Designing a minibinder for a DNA repair methyltransferase

The target is methylated-DNA--[protein]-cysteine S-methyltransferase from Oscillospiraceae.

Target sequence: MRKKETIESVRRFSTPFGEAWLGEQNGALSVLCLGEPPADLPQRETELSEGTVRWLHAYFDGARTPFPFPLLPQGTPFQQSIWRGLLEIPYGETRSYAWLAQRAGSPKAFRAAGDACRRNPIWIVIPCHRAIASSGALTGYAGGLAMKQALLALERGNG

Starting binder: PPPPDSPDDERFRRFWLFVLEVAAEDFLEEFARGGIDEDEVLRQLRSLLEELAKMGSKSPGHLKELFRELFKIVENPKDLEEFEKAFKKFIRSQ

Co-folded model of the target and the binder:
């Protein structure tokens, strides 16, 4: 995927989970993830990037406010449909991957829905942590889901 | 206690303390309802803390010390009563 070629500027910032960065394109948020940004992109403190960092810090402090900027996640039509479904899951609630697949018009594609959630380019703002297996099994997951558990606990404690 | 290494260290510390308290309470409630047994609760709490410590290992200062102290609480308890007492005492001291 050539999403980095369309990003106009980036901003680095800290989170409770480590260093993160965001990328913007055409006045919209297109990437937000842990790690380091591409080294060849300009770093800019824009109204969008400053506002996004403030929103995310408030979220970690327990705020439930809606994200106030446009989103431009790059992906296939199916991925876009799954991500739109994620945005409909209310704060403090969860839905199954099967539910997301059914909303996308492909009710048997629950594994593909899970894959789309894992490819979410905009961490937390597109709330993939609110999607779970149909079994509801968070307590049985191997330790790779600790971030998901933490985010769900935050939302439960503030719900 | 060591000084914060970033302007957000205290804010992130409060985040983790809140999240861990809520998560521990959820596991204890599930145990009380008979949904999971005592060994399972302790194992899942240990697994959660180990994964979170990996995430926070790059965070200097208070976050490293926070997870080190929490891991000690999970490492040794003989049962959930001992864990709960130690965990609540730790949270109150913060």

All structures and binding changes here come from computer predictions of each variant's interface, not from measurements.

Problem. The starting binder is the reference. In its first helix, Phe12 covers target residues Ser14 to Pro16, Phe18 meets target Leu154, Gly157 and Asn158, and Asp26 pairs with target Arg156. What do F12M, F18L and D26N do?

Solution. The design scores far below the reference and cannot be placed reliably. Removing two rings and a charge together may cost too much.

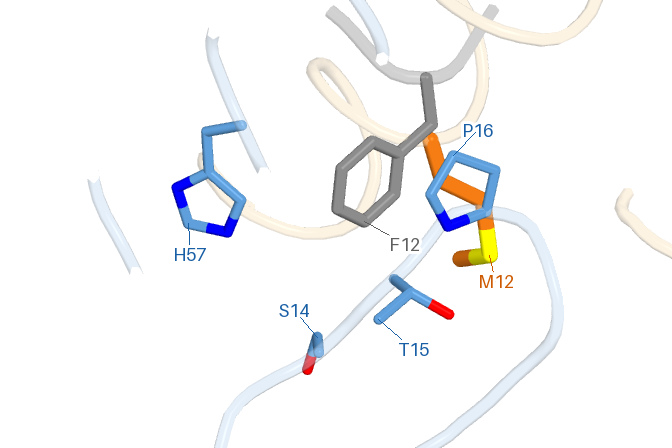
F12M near target Ser14, Thr15 and Pro16, with the old side chain gray, the new one orange and target residues blue. In every panel, a dashed line is a polar contact in that particular model; the text goes by what most predictions agree on, which may be fewer bonds.

Problem. Binder Asp8 grazes target His57, Arg11 bonds to target His57 and Asp61, and Phe15 nestles among target Pro16, Phe17, Phe60 and Leu154. How do D8M, R11V and F15P fare?

Solution. They are predicted to be severely damaging, leaving the pose uncertain. Valine cannot form a salt bridge, and proline probably disrupts the helix.

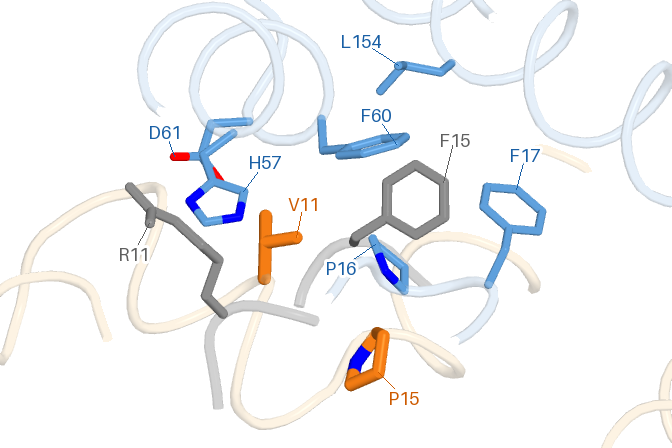
R11V and F15P overlaid on the earlier pose, near target His57, Phe60 and Asp61.

Problem. Binder Trp16 hydrogen-bonds to target Pro16's backbone and touches Phe17 and Ala150. In the second helix, Gln44 bonds to target Thr139 and Leu52 contacts target Ala146. What follows from W16R, Q44H and L52K?

Solution. The combination is computed to be highly unfavorable, with no dependable pose. Two new charges probably suit this nonpolar surface poorly.

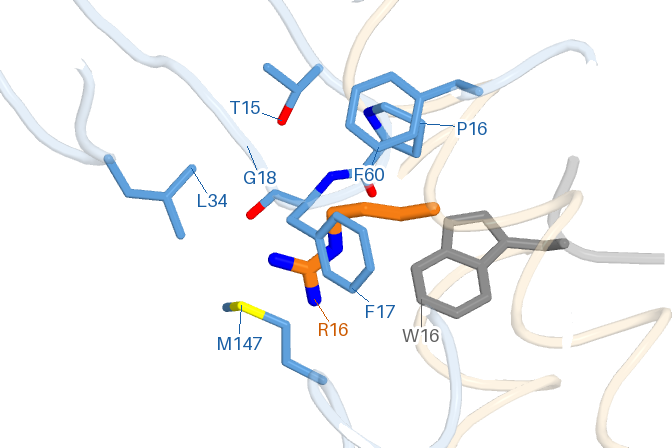
W16R overlaid on the earlier pose, near target Pro16 and Phe17.

Problem. Binder Phe15 and Phe18 both touch target Leu154. What about F15L with F18Y?

Solution. This design scores far below the reference, its placement unresolved. Leucine may fill the site poorly, though the tyrosine could also contribute.

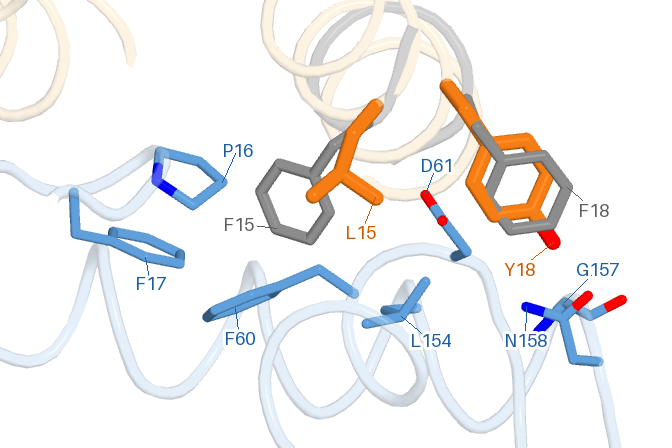
F15L and F18Y near target Phe60, Leu154 and Asn158.

Problem. Binder Met55, in the second helix, rests against target Phe17, Ala146 and Met147, while loop residue Pro77 has no lasting contact. How do M55L and P77A compare?

Solution. The pair is computed to be favorable and becomes the reference. Leu55 keeps all three partners and Ala77 gains none, while binder Leu48 and Glu51 loosen from target Ala146. Less flexible leucine may suit this nonpolar patch, but neither substitution is tested alone.

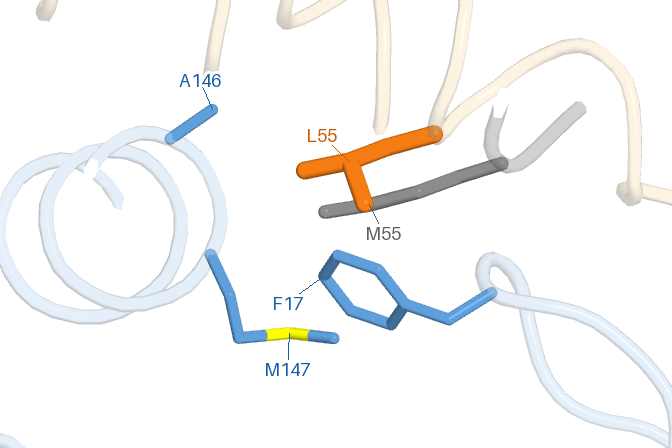
M55L beside target Phe17, Ala146 and Met147.

Problem. Binder Phe12 and Phe15 both lean on target Pro16. What happens with F12L and F15Y?

Solution. They are predicted to be very damaging. Leu12 retains only target Pro16, while Tyr15 keeps all four partners. Reduced coverage or a hydroxyl in nonpolar surroundings could be responsible.

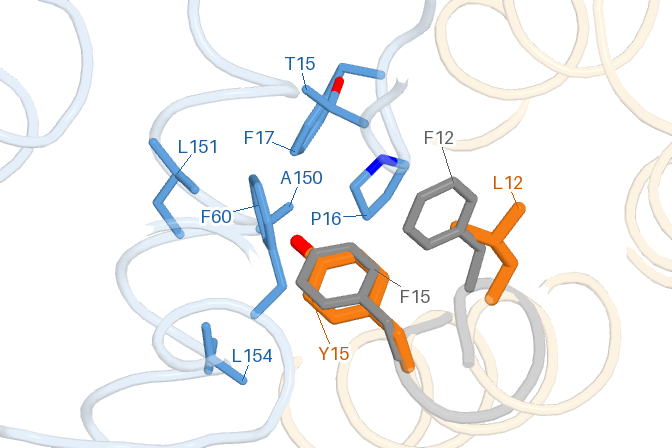
F15Y and F12L near target Pro16, Phe17 and Phe60.

Problem. Binder Phe18 lies against target Leu154, Gly157 and Asn158, while Ala23 and Leu48 skim target Ala153 and Gln149, respectively. What do F18R, A23R and L48N do?

Solution. They are predicted to be tolerated, with little change, and the reference stays. Arg18 hydrogen-bonds to target Asn158 and Asn48 to target Gln149. Arg23 touches target Ala153 but nears the like-charged Arg156. Polar gains may offset repulsion and lost packing.

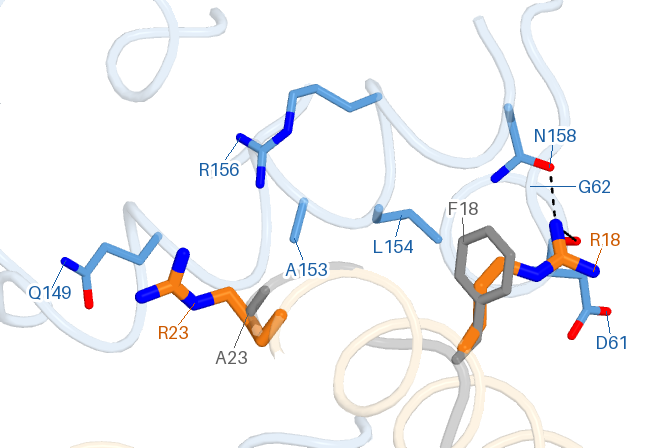
F18R and A23R near target Ala153, Arg156 and Asn158.

Problem. Binder Phe15 occupies its nonpolar site, Lys58 brushes target Phe17 and Gly18, and Ser59 touches target Pro16. How do F15N, K58Y and S59K fare?

Solution. The design falls to a score far below the reference, without a trustworthy pose. Small, polar asparagine is probably a poor stand-in for the ring.

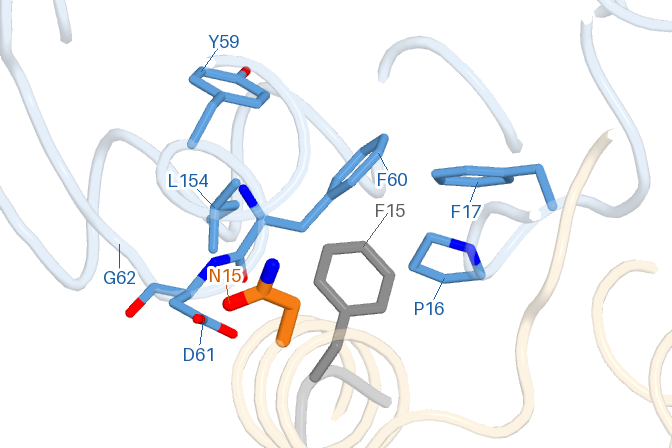
F15N overlaid on the earlier pose, near target Phe17, Phe60 and Leu154.

Problem. Binder Val22 contacts target Ala153 and Gly157, and Ala23 just reaches Ala153. What is the effect of V22Y and A23W?

Solution. It is computed to be unfavorable. Tyr22 keeps only target Gly157, Trp23 gains nothing, and binder Asp26 loses its salt bridge to target Arg156. Bulky rings may hinder the helices' close approach.

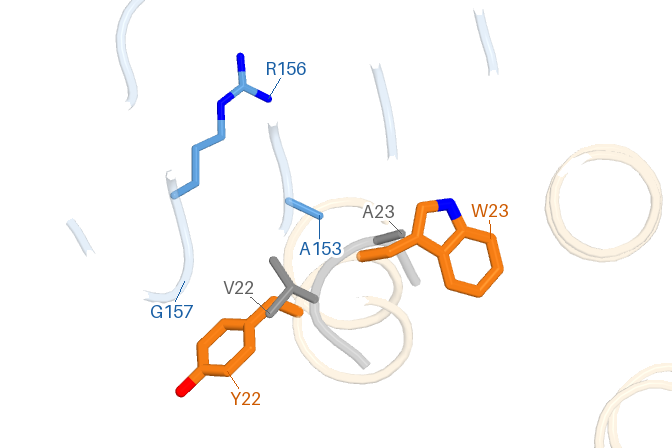
V22Y and A23W facing target Ala153, Arg156 and Gly157.

Problem. Binder Trp16 bonds to target Pro16 and touches Phe17, which binder Lys58 grazes. What about W16M with K58L?

Solution. The pair is predicted to be highly damaging, and no convincing pose emerges. Methionine lacks tryptophan's broad ring and hydrogen-bond donor, a plausible cause.

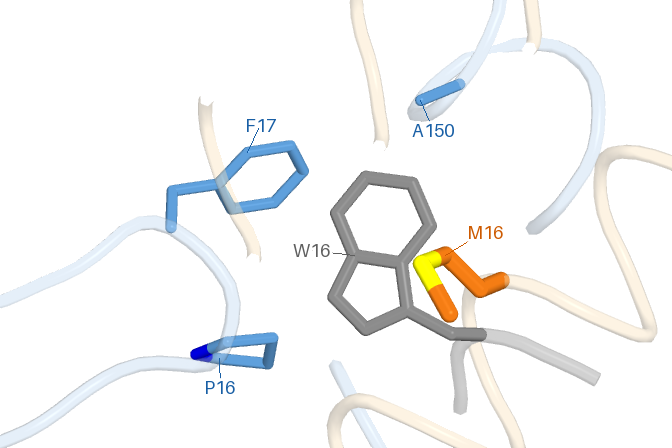
W16M overlaid on the earlier pose, near target Pro16, Phe17 and Ala150.

Problem. Binder Glu29 lightly contacts target Arg156, as Glu51 does target Ala146. What follows from E29L and E51L?

Solution. The design scores about level with the reference and is not kept. The pose shifts and Leu29 makes no lasting contact. Leu51 reaches target Phe17, Ala146 and Met147, but binder Leu55 loses the latter two, so contacts seem merely traded.

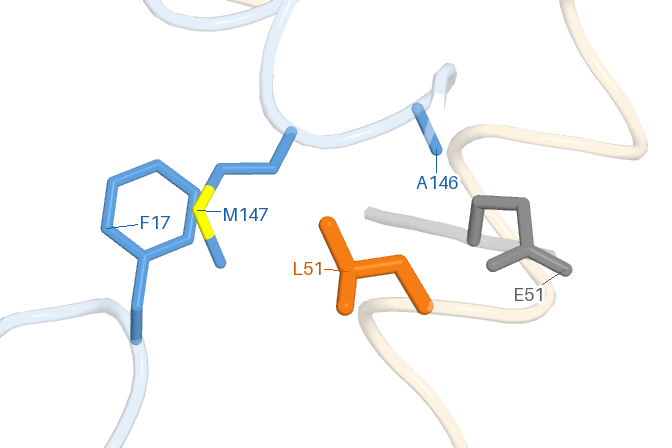
E51L by target Phe17, Ala146 and Met147, with the old binder overlaid on the new pose.

Problem. Binder Asp8 skims target His57, and Phe15 spans target Pro16, Phe17, Phe60 and Leu154. How do D8N and F15M compare?

Solution. They are computed to be roughly neutral, so the reference stands. Asn8 still skims target His57, and Met15 loses only target Leu154. Flexible, nonpolar methionine may adapt to the ring's space.

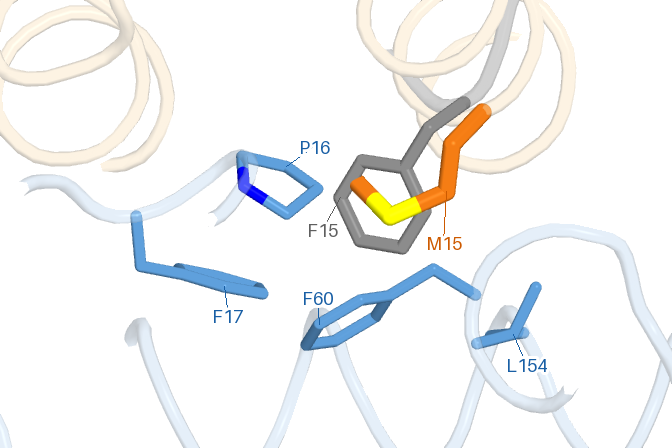
F15M among target Pro16, Phe17, Phe60 and Leu154.

Problem. Binder Val22 meets target Ala153 and Gly157, and Asp26 forms a salt bridge with target Arg156. What do V22P and D26E do?

Solution. They are computed to be strongly unfavorable, leaving the binder's position doubtful. Glutamate preserves the charge, so a mid-helix proline is the likelier cause.

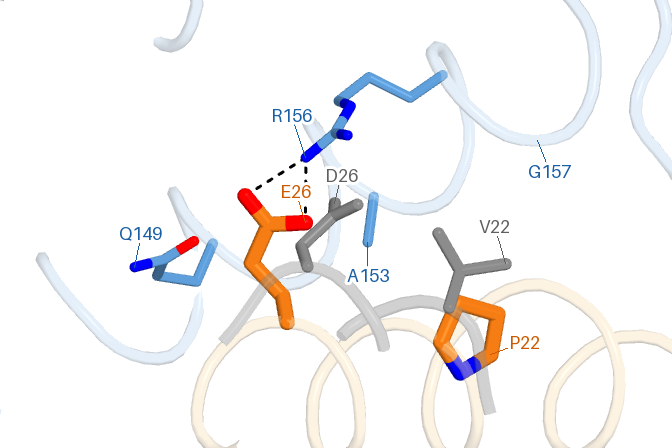
D26E and V22P near target Ala153, Arg156 and Gly157.

Problem. Binder Phe12 and Phe15 flank target Pro16, and Val22 touches target Ala153 and Gly157. How do F12Y, F15L and V22S fare?

Solution. This design scores far below the reference. Tyr12 hydrogen-bonds to target Ser14's backbone, but Leu15 loses target Phe17 and Leu154, and Ser22 loses target Gly157. Thinner packing probably outweighs the new bond.

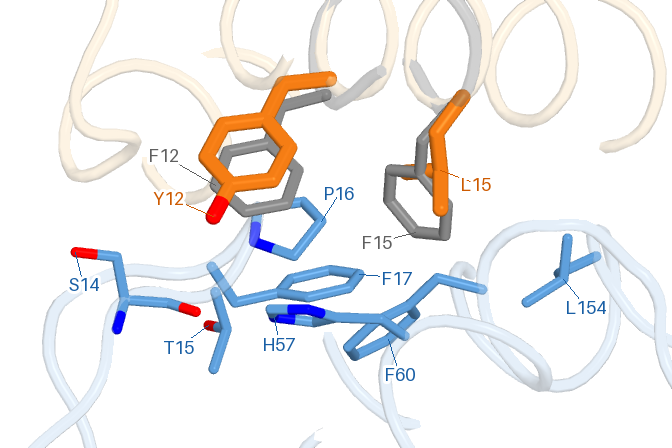
F15L and F12Y near target Ser14, Pro16 and Phe60.

Problem. Binder Asp26 pairs with target Arg156, Glu30 has no stable partner, and loop residue Pro60 grazes target Ser14 and Thr15. What happens with D26S, E30D and P60Q?

Solution. They are predicted to be advantageous, and this design becomes the reference. Ser26 hydrogen-bonds to target Arg156 while Asp30 takes up the salt bridge. Gln60 bonds to the backbone of target Thr15 and Pro16, and binder Ser59 to that of target Phe17. Added polar anchoring at both sites may explain the gain, though no substitution is isolated.

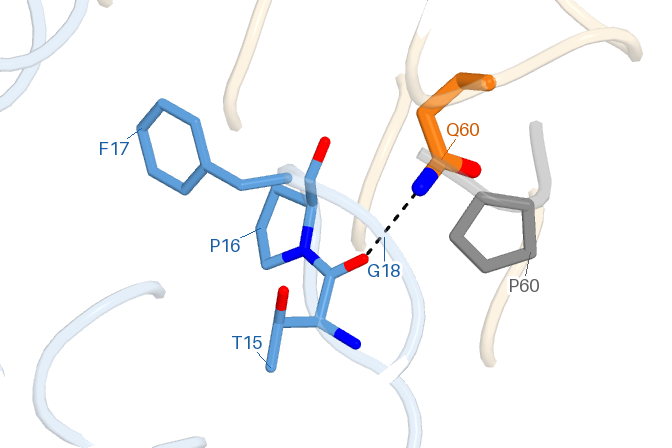
P60Q by target Thr15, Pro16 and Phe17, with the old binder overlaid on the new pose.

Problem. Neither binder Ser6, in a loop, nor Gln44 now touches the target consistently. What about S6T with Q44N?

Solution. The pair is computed to be very unfavorable. Neither new residue makes lasting contact, yet binder Arg11 loses its hydrogen bond to target His57, and Asp30 its salt bridge to target Arg156. The contacts do not explain these distant effects.

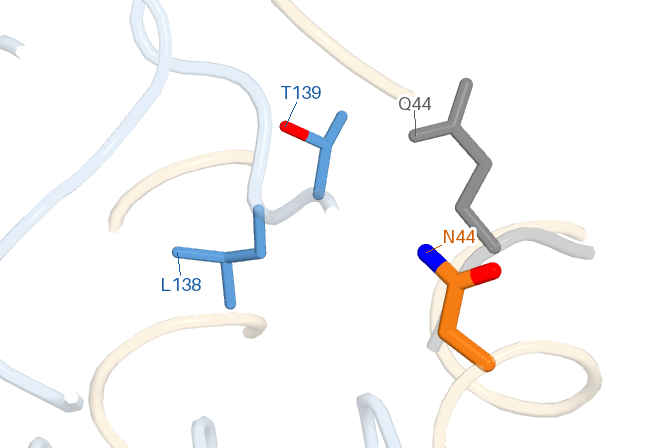
Q44N with target Leu138 and Thr139.

Problem. Binder Phe15 retains its four partners, and Ser59 bonds to target Phe17's backbone. What do F15W and S59W do?

Solution. They are predicted to be severely damaging. Trp15 keeps those partners and bonds to target Phe60's backbone, but Trp59 only grazes target Pro16. The binder's Arg11 hydrogen bond and Asp30 salt bridge also disappear, suggesting that added bulk disturbs the fit.

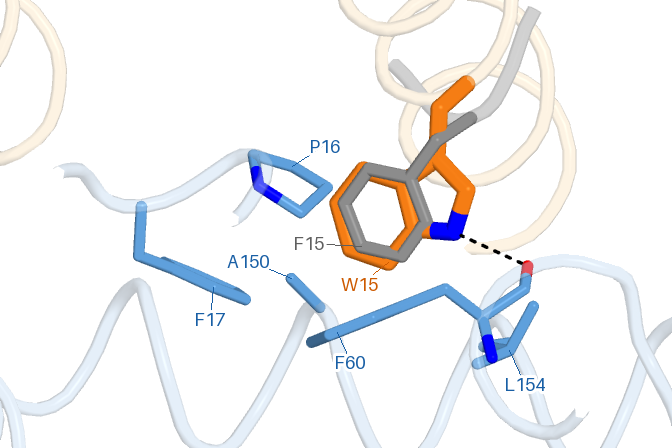
F15W among target Pro16, Phe17, Phe60 and Leu154.

The best design carries D26S, E30D, M55L, P60Q and P77A, and scores far above the start with a confidently predicted interface.

Final binder: PPPPDSPDDERFRRFWLFVLEVAAESFLEDFARGGIDEDEVLRQLRSLLEELAKLGSKSQGHLKELFRELFKIVENAKDLEEFEKAFKKFIRSQ

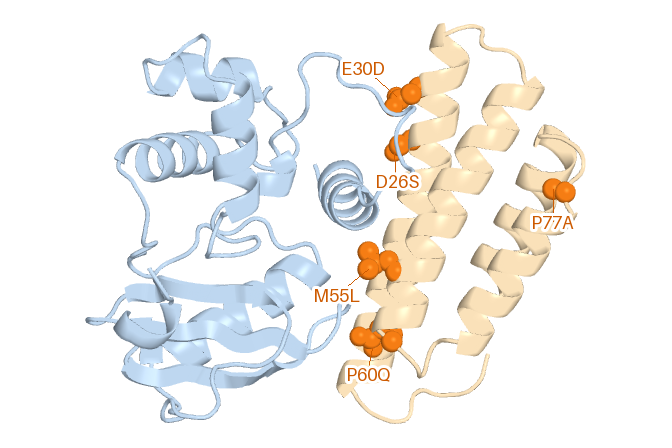
The final complex, target pale blue and binder pale orange, with side chains changed from the start as orange spheres.

The predictions favor a nonpolar center: binder Phe12, Phe15 and Trp16 around target Pro16 and Phe17, compact Val19 and Val22 against the target helix bearing Ala150 and Ala153, and Leu52 and Leu55 over target Ala146. Methionine appears acceptable at binder position 15, and arginine at 18.

Around that center, they favor polar partners: binder Arg11 for target His57 and Asp61, binder Ser26, Glu29 and Asp30 for target Arg156, and binder Ser59 and Gln60 for the target loop's backbone.

Although substitutions were always tested in groups, the predictions argue against prolines within the first helix, new charges at binder positions 16 and 52, replacing Trp16, and bulky rings at 22, 23 and 59.